The target is a DUF3052 domain-containing protein from Rhodospirillales.

Target sequence: MVCAVIDPPAGFKHGLQASTASEPELILAFASDRASLGRVAARALDLYGVGGRLWFAYPKKTGPVRSDLDRDHGWEPLTQAGLLPVTQVALDNTWSALRFRLREEVPTLTRKV

Starting nanobody: QVQLQESGGGLVQPGGSLRLSCAASGDISSFYFLGWYRQSPGKQRELVATITKGGIAYHVYSVKGRFTISRENAKNAWYLQMNSLKPEDTGVYYCHAYKGPERQSWGQGTQVTVSS

Modelled complex:
Amino acid sequence: MVCAVIDPPAGFKHGLQASTASEPELILAFASDRASLGRVAARALDLYGVGGRLWFAYPKKTGPVRSDLDRDHGWEPLTQAGLLPVTQVALDNTWSALRFRLREEVPTLTRKV
Amino acid sequence: QVQLQESGGGLVQPGGSLRLSCAASGDISSFYFLGWYRQSPGKQRELVATITKGGIAYHVYSVKGRFTISRENAKNAWYLQMNSLKPEDTGVYYCHAYKGPERQSWGQGTQVTVSS
Repeated sequence: MVCAVIDPPAGFKHGLQASTASEPELILAFASDRASLGRVAARALDLYGVGGRLWFAYPKKTGPVRSDLDRDHGWEPLTQAGLLPVTQVALDNTWSALRFRLREEVPTLTRKV
Repeated sequence: QVQLQESGGGLVQPGGSLRLSCAASGDISSFYFLGWYRQSPGKQRELVATITKGGIAYHVYSVKGRFTISRENAKNAWYLQMNSLKPEDTGVYYCHAYKGPERQSWGQGTQVTVSS
């Protein structure tokens, strides 16, 4: 699997084999706050291709990193680029991740939460 | 704060074309997203198209294939080419530049009217 990991925190273990290839199959971009999200989102979208999986990691409210990002707030750079949040998972005690898909890629018969 | 000014709006018949321009007072190459929004009377402002710093464009479904966003960093400008215009495209069009929650700018708007 060809993966891109953008701005991971020091010491974050993900087991992914990072690549500089265009159109990776999975992108995991780390945004510590709203101020940094625009930059990492633009970098991620420059790599994102049809069929890829696009995830943005952000700090949990219960974790040690304080952030003005949370599940429901701060994602305007992505929604302004035509992306919808479709799935959330926990990565560890510090980070959660949201998956985003292009609006036209969301199947009307499939709903994931 | 970068100042933005739209131009190119006007009255056009259905099926016609217009090209909107957004001129910025300073460097646009560092903005992560540049965009166009529109607002019809009585409605909220809605996204029309965006383009990333790297040149990747998104167009909403209702304009896809008819409208094209583009950017010219050297001229501190970006554009919306609008073809096959429909009465539903009528509204005030605003350009938008985004670099962060406290580092974004809006233009004042240009009227586009599509009427037979």

All structures and binding outcomes here are computed predictions, not laboratory measurements.

The first variant changes Tyr58 to Asn in the binder's CDR2 and scores far below the parent sequence, the best design so far. Tyr58 rests against target Ala81, Gly82 and Leu102, whereas the variant has no reliable pose. The small amide probably cannot replace the ring's packing in these surroundings.

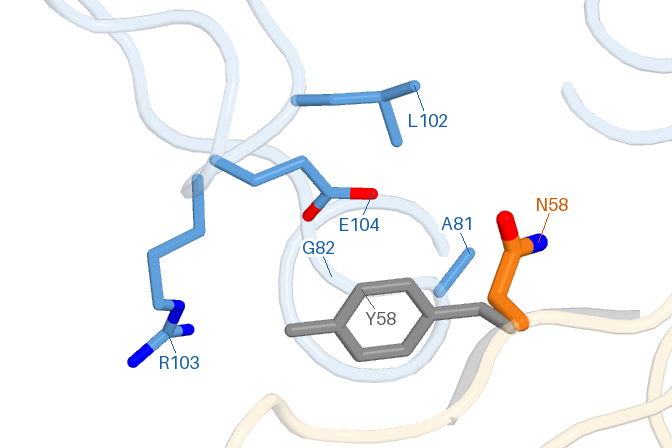
Tyr58 (gray) to Asn (orange), overlaid on the parent pose, with target residues including Ala81, Gly82 and Leu102 in blue. Throughout, dashed lines are the polar contacts of just the one model drawn; the text follows the consensus of the predictions, so the two can differ.

Pairing Phe33 to Tyr in CDR1 with Tyr58 to Asn also gives a large predicted loss. Binder Phe33 lies on a nonpolar patch of target Gly38, Ala41, Ala42, Leu45 and Pro77. A hydroxyl may be costly to bury there, but the pose is uncertain and Asn58 alone could explain the result.

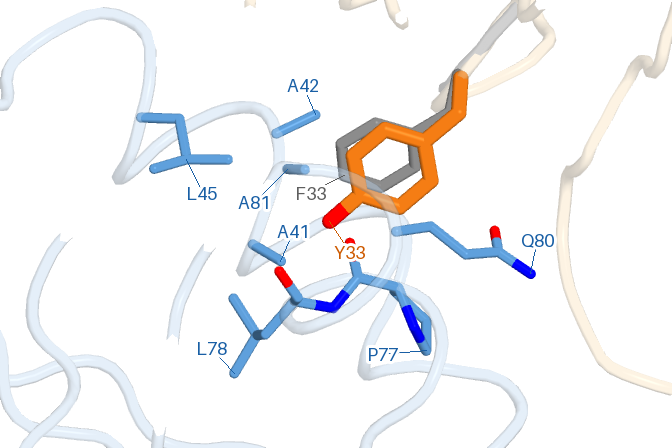
Phe33 to Tyr, overlaid on the parent pose near target Ala41, Ala42 and Leu45.

Tyr58 to Ile is favored by the calculation and becomes the parent sequence. Ile58 trades the tyrosine's partners for target Leu45, and binder Thr50 now reaches target Ala81. A compact hydrophobic side chain may let CDR2 settle more closely.

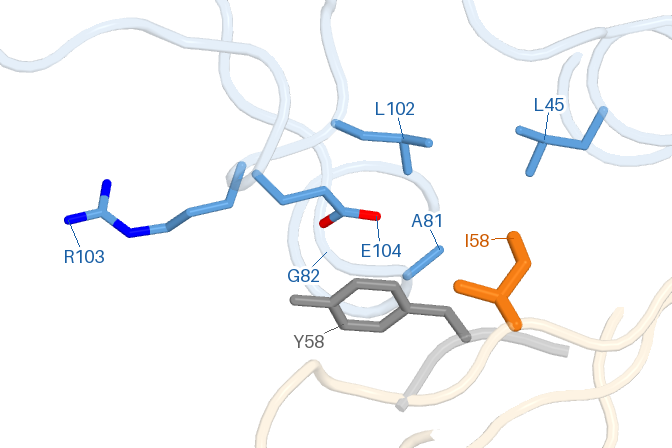
Tyr58 to Ile, with target Leu45, Ala81 and Leu102.

Gln104 to Glu in CDR3 scores below the parent sequence and is dropped. The glutamine has no stable partner, and the glutamate only grazes target Gln80, while binder Pro101 gains target Ala35. An unpaired charge at the interface edge may be the cost.

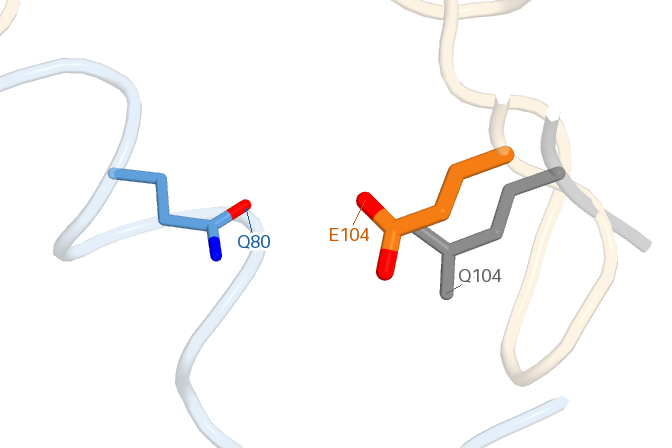
Gln104 to Glu, with target Gln80.

A variant combining Tyr32 to Gln, Thr52 to Phe and Ile58 to Trp is much less likely to bind, by the model. In the parent, Tyr32 covers target Gly38, Arg39 and Ala42, Thr52 hydrogen-bonds to target Asp46, and Ile58 meets target Leu45. No dependable pose remains, and lost packing, a lost hydroxyl or crowding could each be responsible.

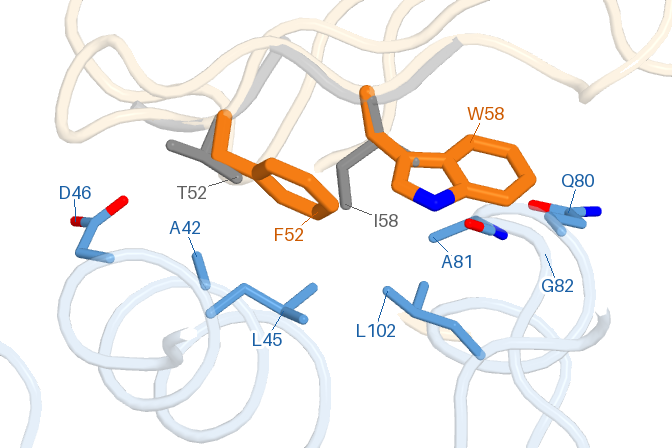
Ile58 to Trp and Thr52 to Phe, overlaid on the parent pose near target Leu45, Asp46 and Ala81.

Ser30 to Thr with Arg103 to Asn brings a predicted gain, and both are carried forward. Neither binder position holds a steady target contact before or after. Binder Pro101 adds target Ala35, but it also does so in the disfavored Glu104 variant, so the contacts leave the gain unexplained.

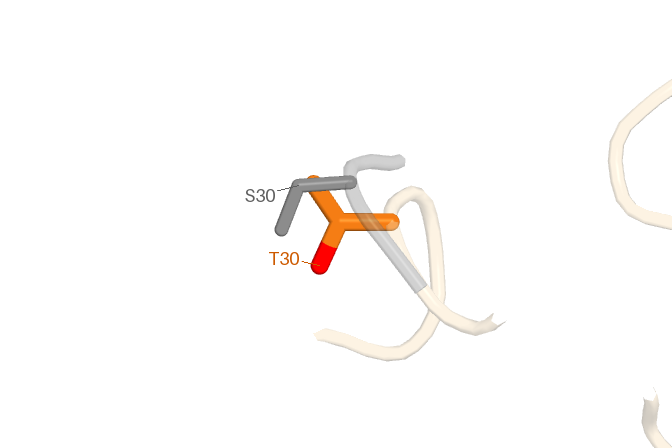
Ser30 to Thr, with no target residue near enough to draw.

Together, Tyr32 to Asn, Phe33 to Leu and Gln104 to Asn are strongly disfavored, and the binder can no longer be placed with confidence. The two parent rings cover the target helix from Gly38 to Leu45, while Gln104 merely brushes target Gln80. Losing the rings is the likelier cause, though no substitution is isolated.

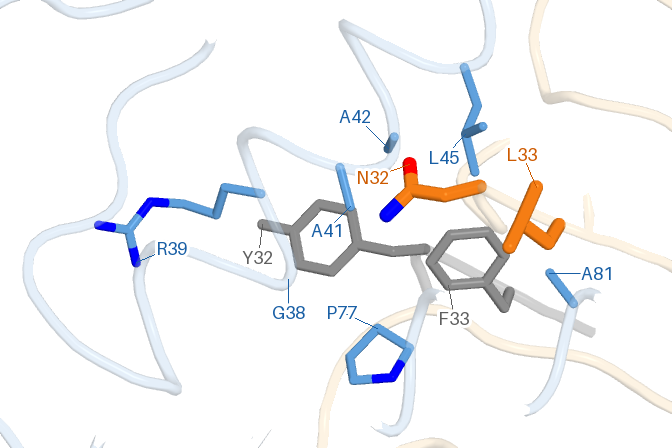
Phe33 to Leu and Tyr32 to Asn, with target Gly38, Ala42 and Leu45.

Ile58 to Asn scores far below the parent sequence. It removes the hydrophobic side chain lying against target Leu45 and yields no trustworthy pose. As in the first variant, the amide seems to find no compensating interaction with these neighbors.

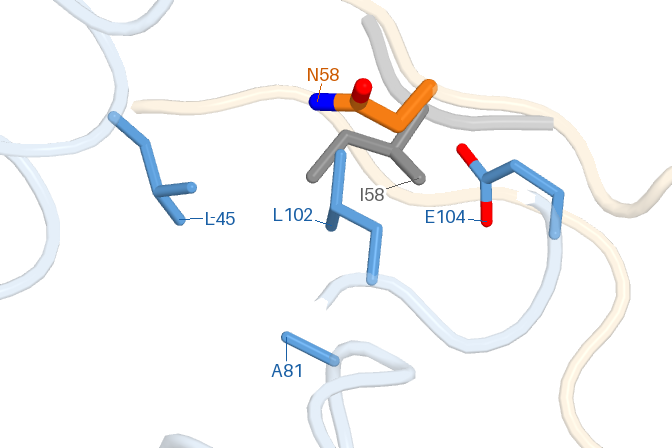
Ile58 to Asn, overlaid on the parent pose near target Leu45, Ala81 and Leu102.

With Ile56 to Phe, the nanobody is more likely to bind, by the model, and this becomes the parent sequence. The isoleucine lies against charged target Asp46, whereas the ring finds better-matched partners in target Leu45 and Tyr48. The backbone of binder Gly54 now hydrogen-bonds to that aspartate, and binder Thr52 meets target Ala42. These gains apparently outweigh Phe33 leaving target Ala42 and Ile58 leaving target Leu45.

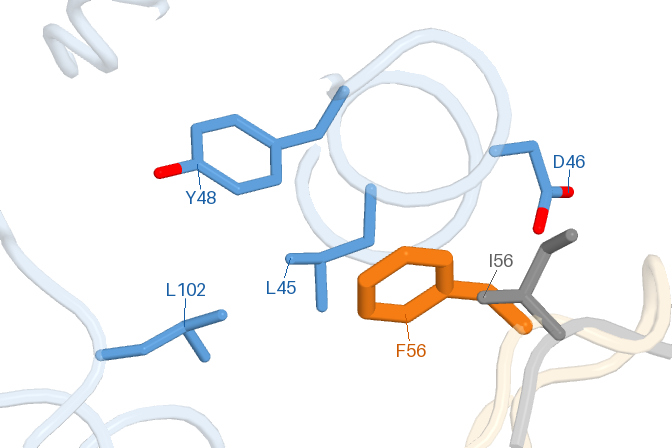
Ile56 to Phe, with target Leu45, Asp46 and Tyr48.

Thr50 to Ile is a predicted loss and is set aside. Either side chain touches target Ala81, but with isoleucine present, binder Phe33 loses its own contact there. In this setting, the larger residue may compete with the ring for space.

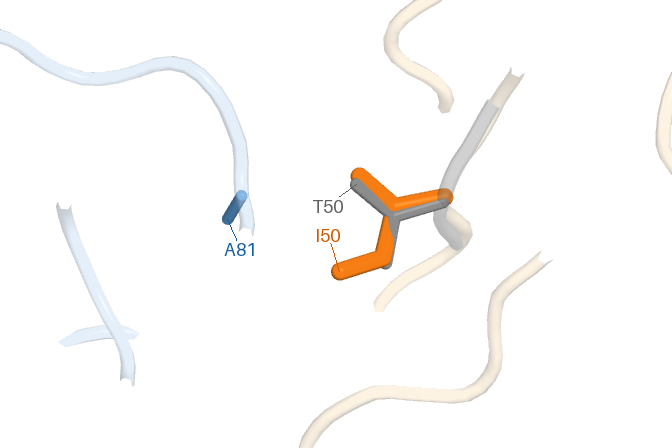
Thr50 to Ile, with target Ala81.

The calculation strongly disfavors Tyr98 to Arg in CDR3. The tyrosine lies against target Pro77, a common pairing of an aromatic ring with proline. A flexible, charged arginine probably replaces that surface poorly, and no convincing pose emerges.

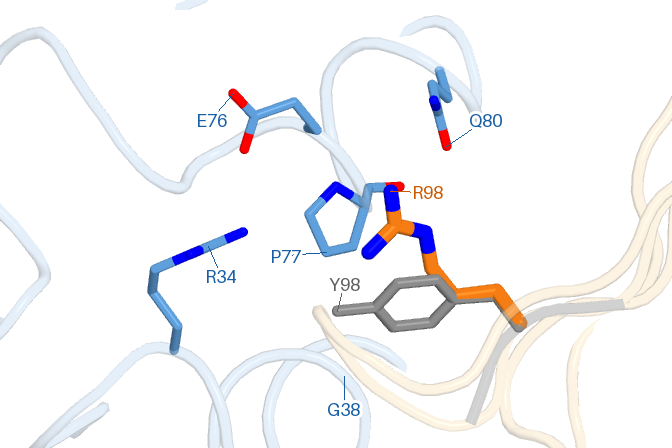
Tyr98 to Arg, overlaid on the parent pose near target Arg34, Pro77 and Gln80.

Phe33 to Thr with Gly54 to Pro gives a large predicted loss and an unresolved pose. Threonine is probably too short to span target Ala41, Leu45 and Ala81 as the ring does. Proline restricts the loop and lacks a backbone NH, which would undo the hydrogen bond to target Asp46. Either could be decisive.

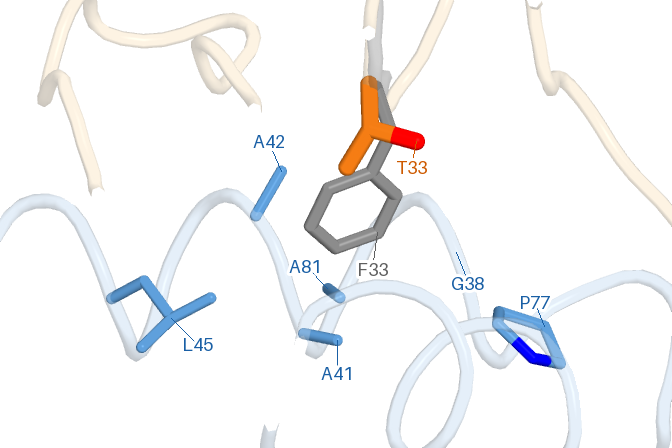
Phe33 to Thr, overlaid on the parent pose near target Ala41, Leu45 and Ala81.

The variant carrying Tyr32 to Gln, Phe33 to Ser and Tyr98 to Leu scores far below the parent sequence. It strips aromatic cover from both the target helix and target Pro77, and has no reliable placement. The separate costs cannot be distinguished.

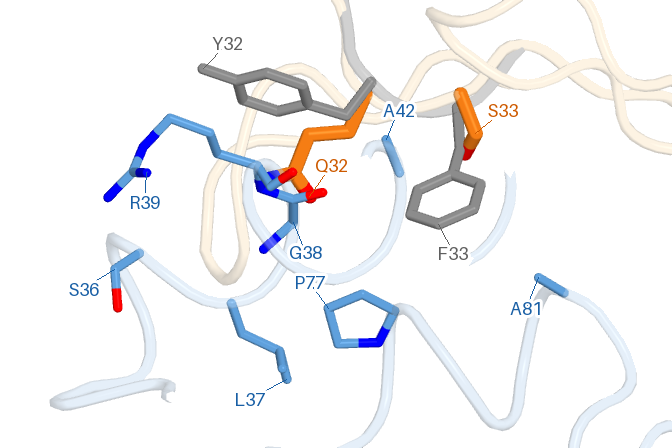
Phe33 to Ser and Tyr32 to Gln, overlaid on the parent pose near target Gly38, Arg39 and Ala42.

Tyr32 to Phe with Pro101 to Ala is strongly disfavored. Phe32 keeps the tyrosine's partners, but Ala101 gives up the proline's packing against target Arg34 and Ala35. Binder Phe33 and Leu47 also lose target Ala41 and Ala81, respectively, and new CDR2 contacts with target Ala81, Leu102 and Glu104 apparently do not compensate. The pattern points toward the proline, although the missing hydroxyl may matter too.

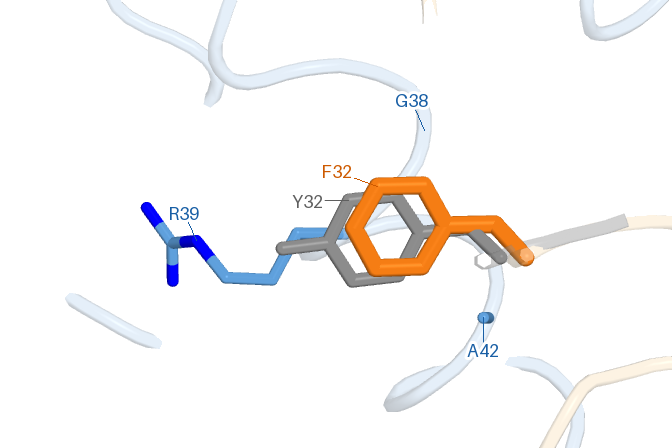
Tyr32 to Phe, with target Gly38, Arg39 and Ala42.

Changing Tyr32 to Arg, Phe33 to Leu and Phe56 to Ile makes binding much less likely, by the model. The parent loses its rings along the target helix and at target Tyr48, and Arg32 could be repelled by target Arg39. Without a dependable pose, these explanations remain tentative.

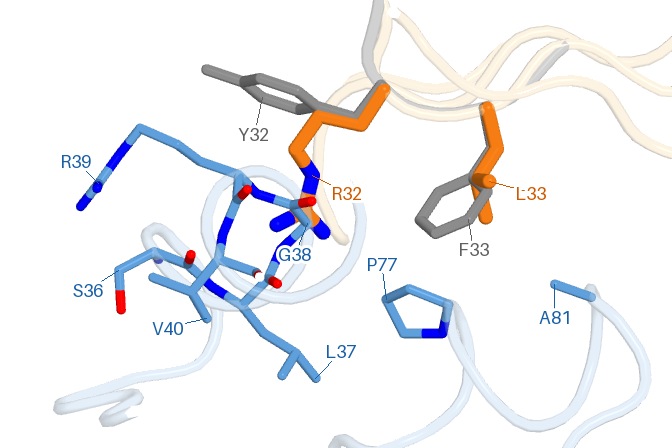
Phe33 to Leu and Tyr32 to Arg, overlaid on the parent pose near target Gly38, Arg39 and Pro77.

Tyr32 to Phe, Phe33 to Arg and Tyr98 to Asn together produce a large predicted loss, with no settled pose. Although position 32 stays aromatic, the variant would bring a charge to target Ala41, Leu45 and Ala81 and take the ring off target Pro77. Both seem poor matches for nonpolar surfaces.

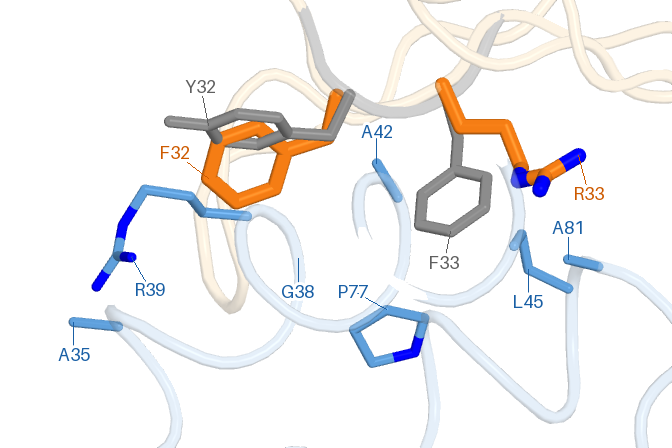
Phe33 to Arg and Tyr32 to Phe, overlaid on the parent pose near target Gly38, Ala42 and Leu45.

Tyr32 to Gln with Phe56 to Met also scores far below the parent sequence. Flexible chains replace the flat rings at target Gly38, Arg39 and Ala42 and at target Leu45 and Tyr48. The pose becomes uncertain, perhaps because both ends of the helix lose support.

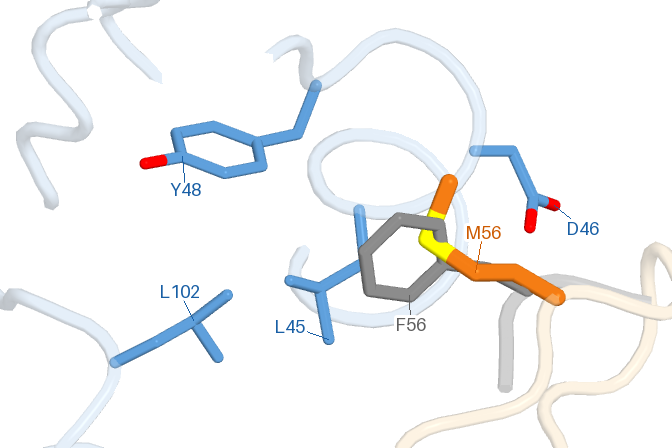
Phe56 to Met, overlaid on the parent pose near target Leu45 and Tyr48.

The combination of Thr50 to Ile, Gly55 to Thr and Ile58 to Asn is favored by the calculation and becomes the parent sequence. Gly55 only skims target Asp46, whereas Thr55 hydrogen-bonds to it through its own backbone and also bonds to the aspartate's backbone. Asn58 exchanges the isoleucine's packing, by now against target Leu102, for a hydrogen bond to the backbone of target Ala81, a residue that position 50 still touches.

Nearby, a backbone bond to target Asp46 passes from binder Gly54 to Phe56, and binder Phe33 gains target Gly38 and Ala42. Thr52 leaves target Leu45, and Phe56 leaves target Tyr48. Ile50 and Asn58 are each disfavored alone, so their effects appear to depend on their neighbors. Thr55 may reseat the loop, but it is not tested separately.

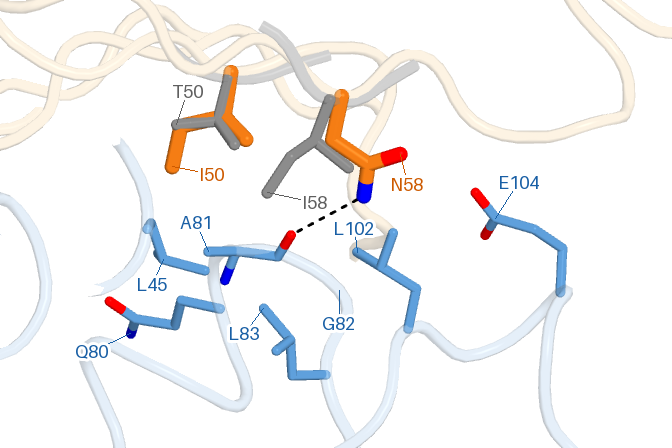
Ile58 to Asn and Thr50 to Ile, with target Leu45, Ala81 and Leu102.

Tyr32 to Asn, Thr55 to Gly and Phe56 to Tyr give a large predicted loss. Asn32 meets the same target residues as the tyrosine, but with a smaller side chain, and Gly55 forfeits the threonine's hydrogen bonds to target Asp46. Tyr56 keeps its backbone bond and target Leu45, trading target Leu102 for packing against Asp46 and Tyr48. The earlier contacts of binder Thr52 and Gly54 return, apparently without making up the difference.

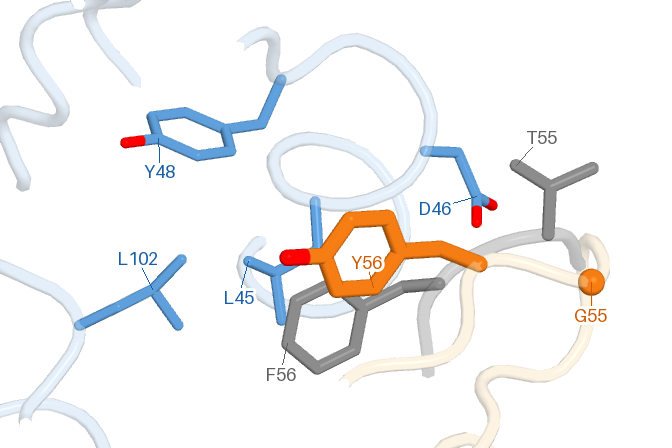
Phe56 to Tyr and Thr55 to Gly, with target Leu45, Asp46, Tyr48 and Leu102.

The best design overall carries Ser30 to Thr, Thr50 to Ile, Gly55 to Thr, Ile56 to Phe, Tyr58 to Asn and Arg103 to Asn. It scores far above the starting nanobody, and its interface is predicted with confidence.

Final sequence: QVQLQESGGGLVQPGGSLRLSCAASGDISTFYFLGWYRQSPGKQRELVAIITKGTFANHVYSVKGRFTISRENAKNAWYLQMNSLKPEDTGVYYCHAYKGPENQSWGQGTQVTVSS

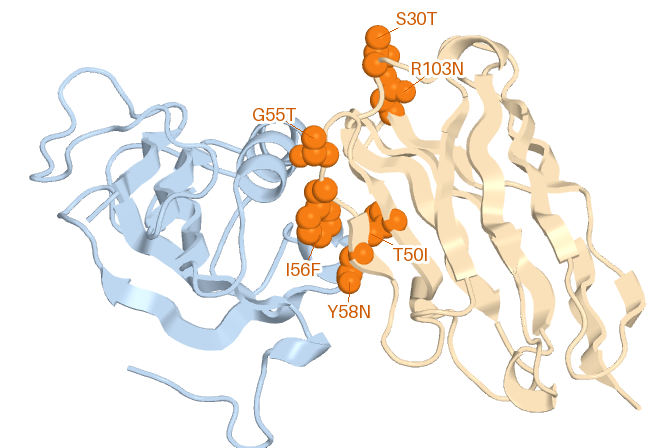
The final complex, with the target pale blue, the binder pale orange and side chains that differ from the start as orange spheres.

Against this target, the predictions favor rings laid over the helical surface: binder Tyr32 on target Gly38, Arg39 and Ala42, Phe33 on the nonpolar patch around target Ala41 and Leu45, Tyr98 on target Pro77, and Pro101 on target Arg34 and Ala35. Of these, only Tyr98 is tested alone.

In CDR2, they favor phenylalanine at 56 against target Leu45, and hydrogen bonds to target Asp46 from Thr52, Thr55 and the loop backbone. Position 58 suits isoleucine, or asparagine when Ile50 and Thr55 accompany it. Untested framework residues complete the modelled interface, with Tyr37 at target Gln80, Leu47 at target Ala81, and Lys64 in a salt bridge with target Glu104.

The predictions argue against exchanging the CDR1 and CDR3 rings for small, polar or charged side chains, and against removing the hydrogen-bond partners of target Asp46. They also favor judging CDR2 substitutions together, since one that is disfavored alone can belong to a favored combination.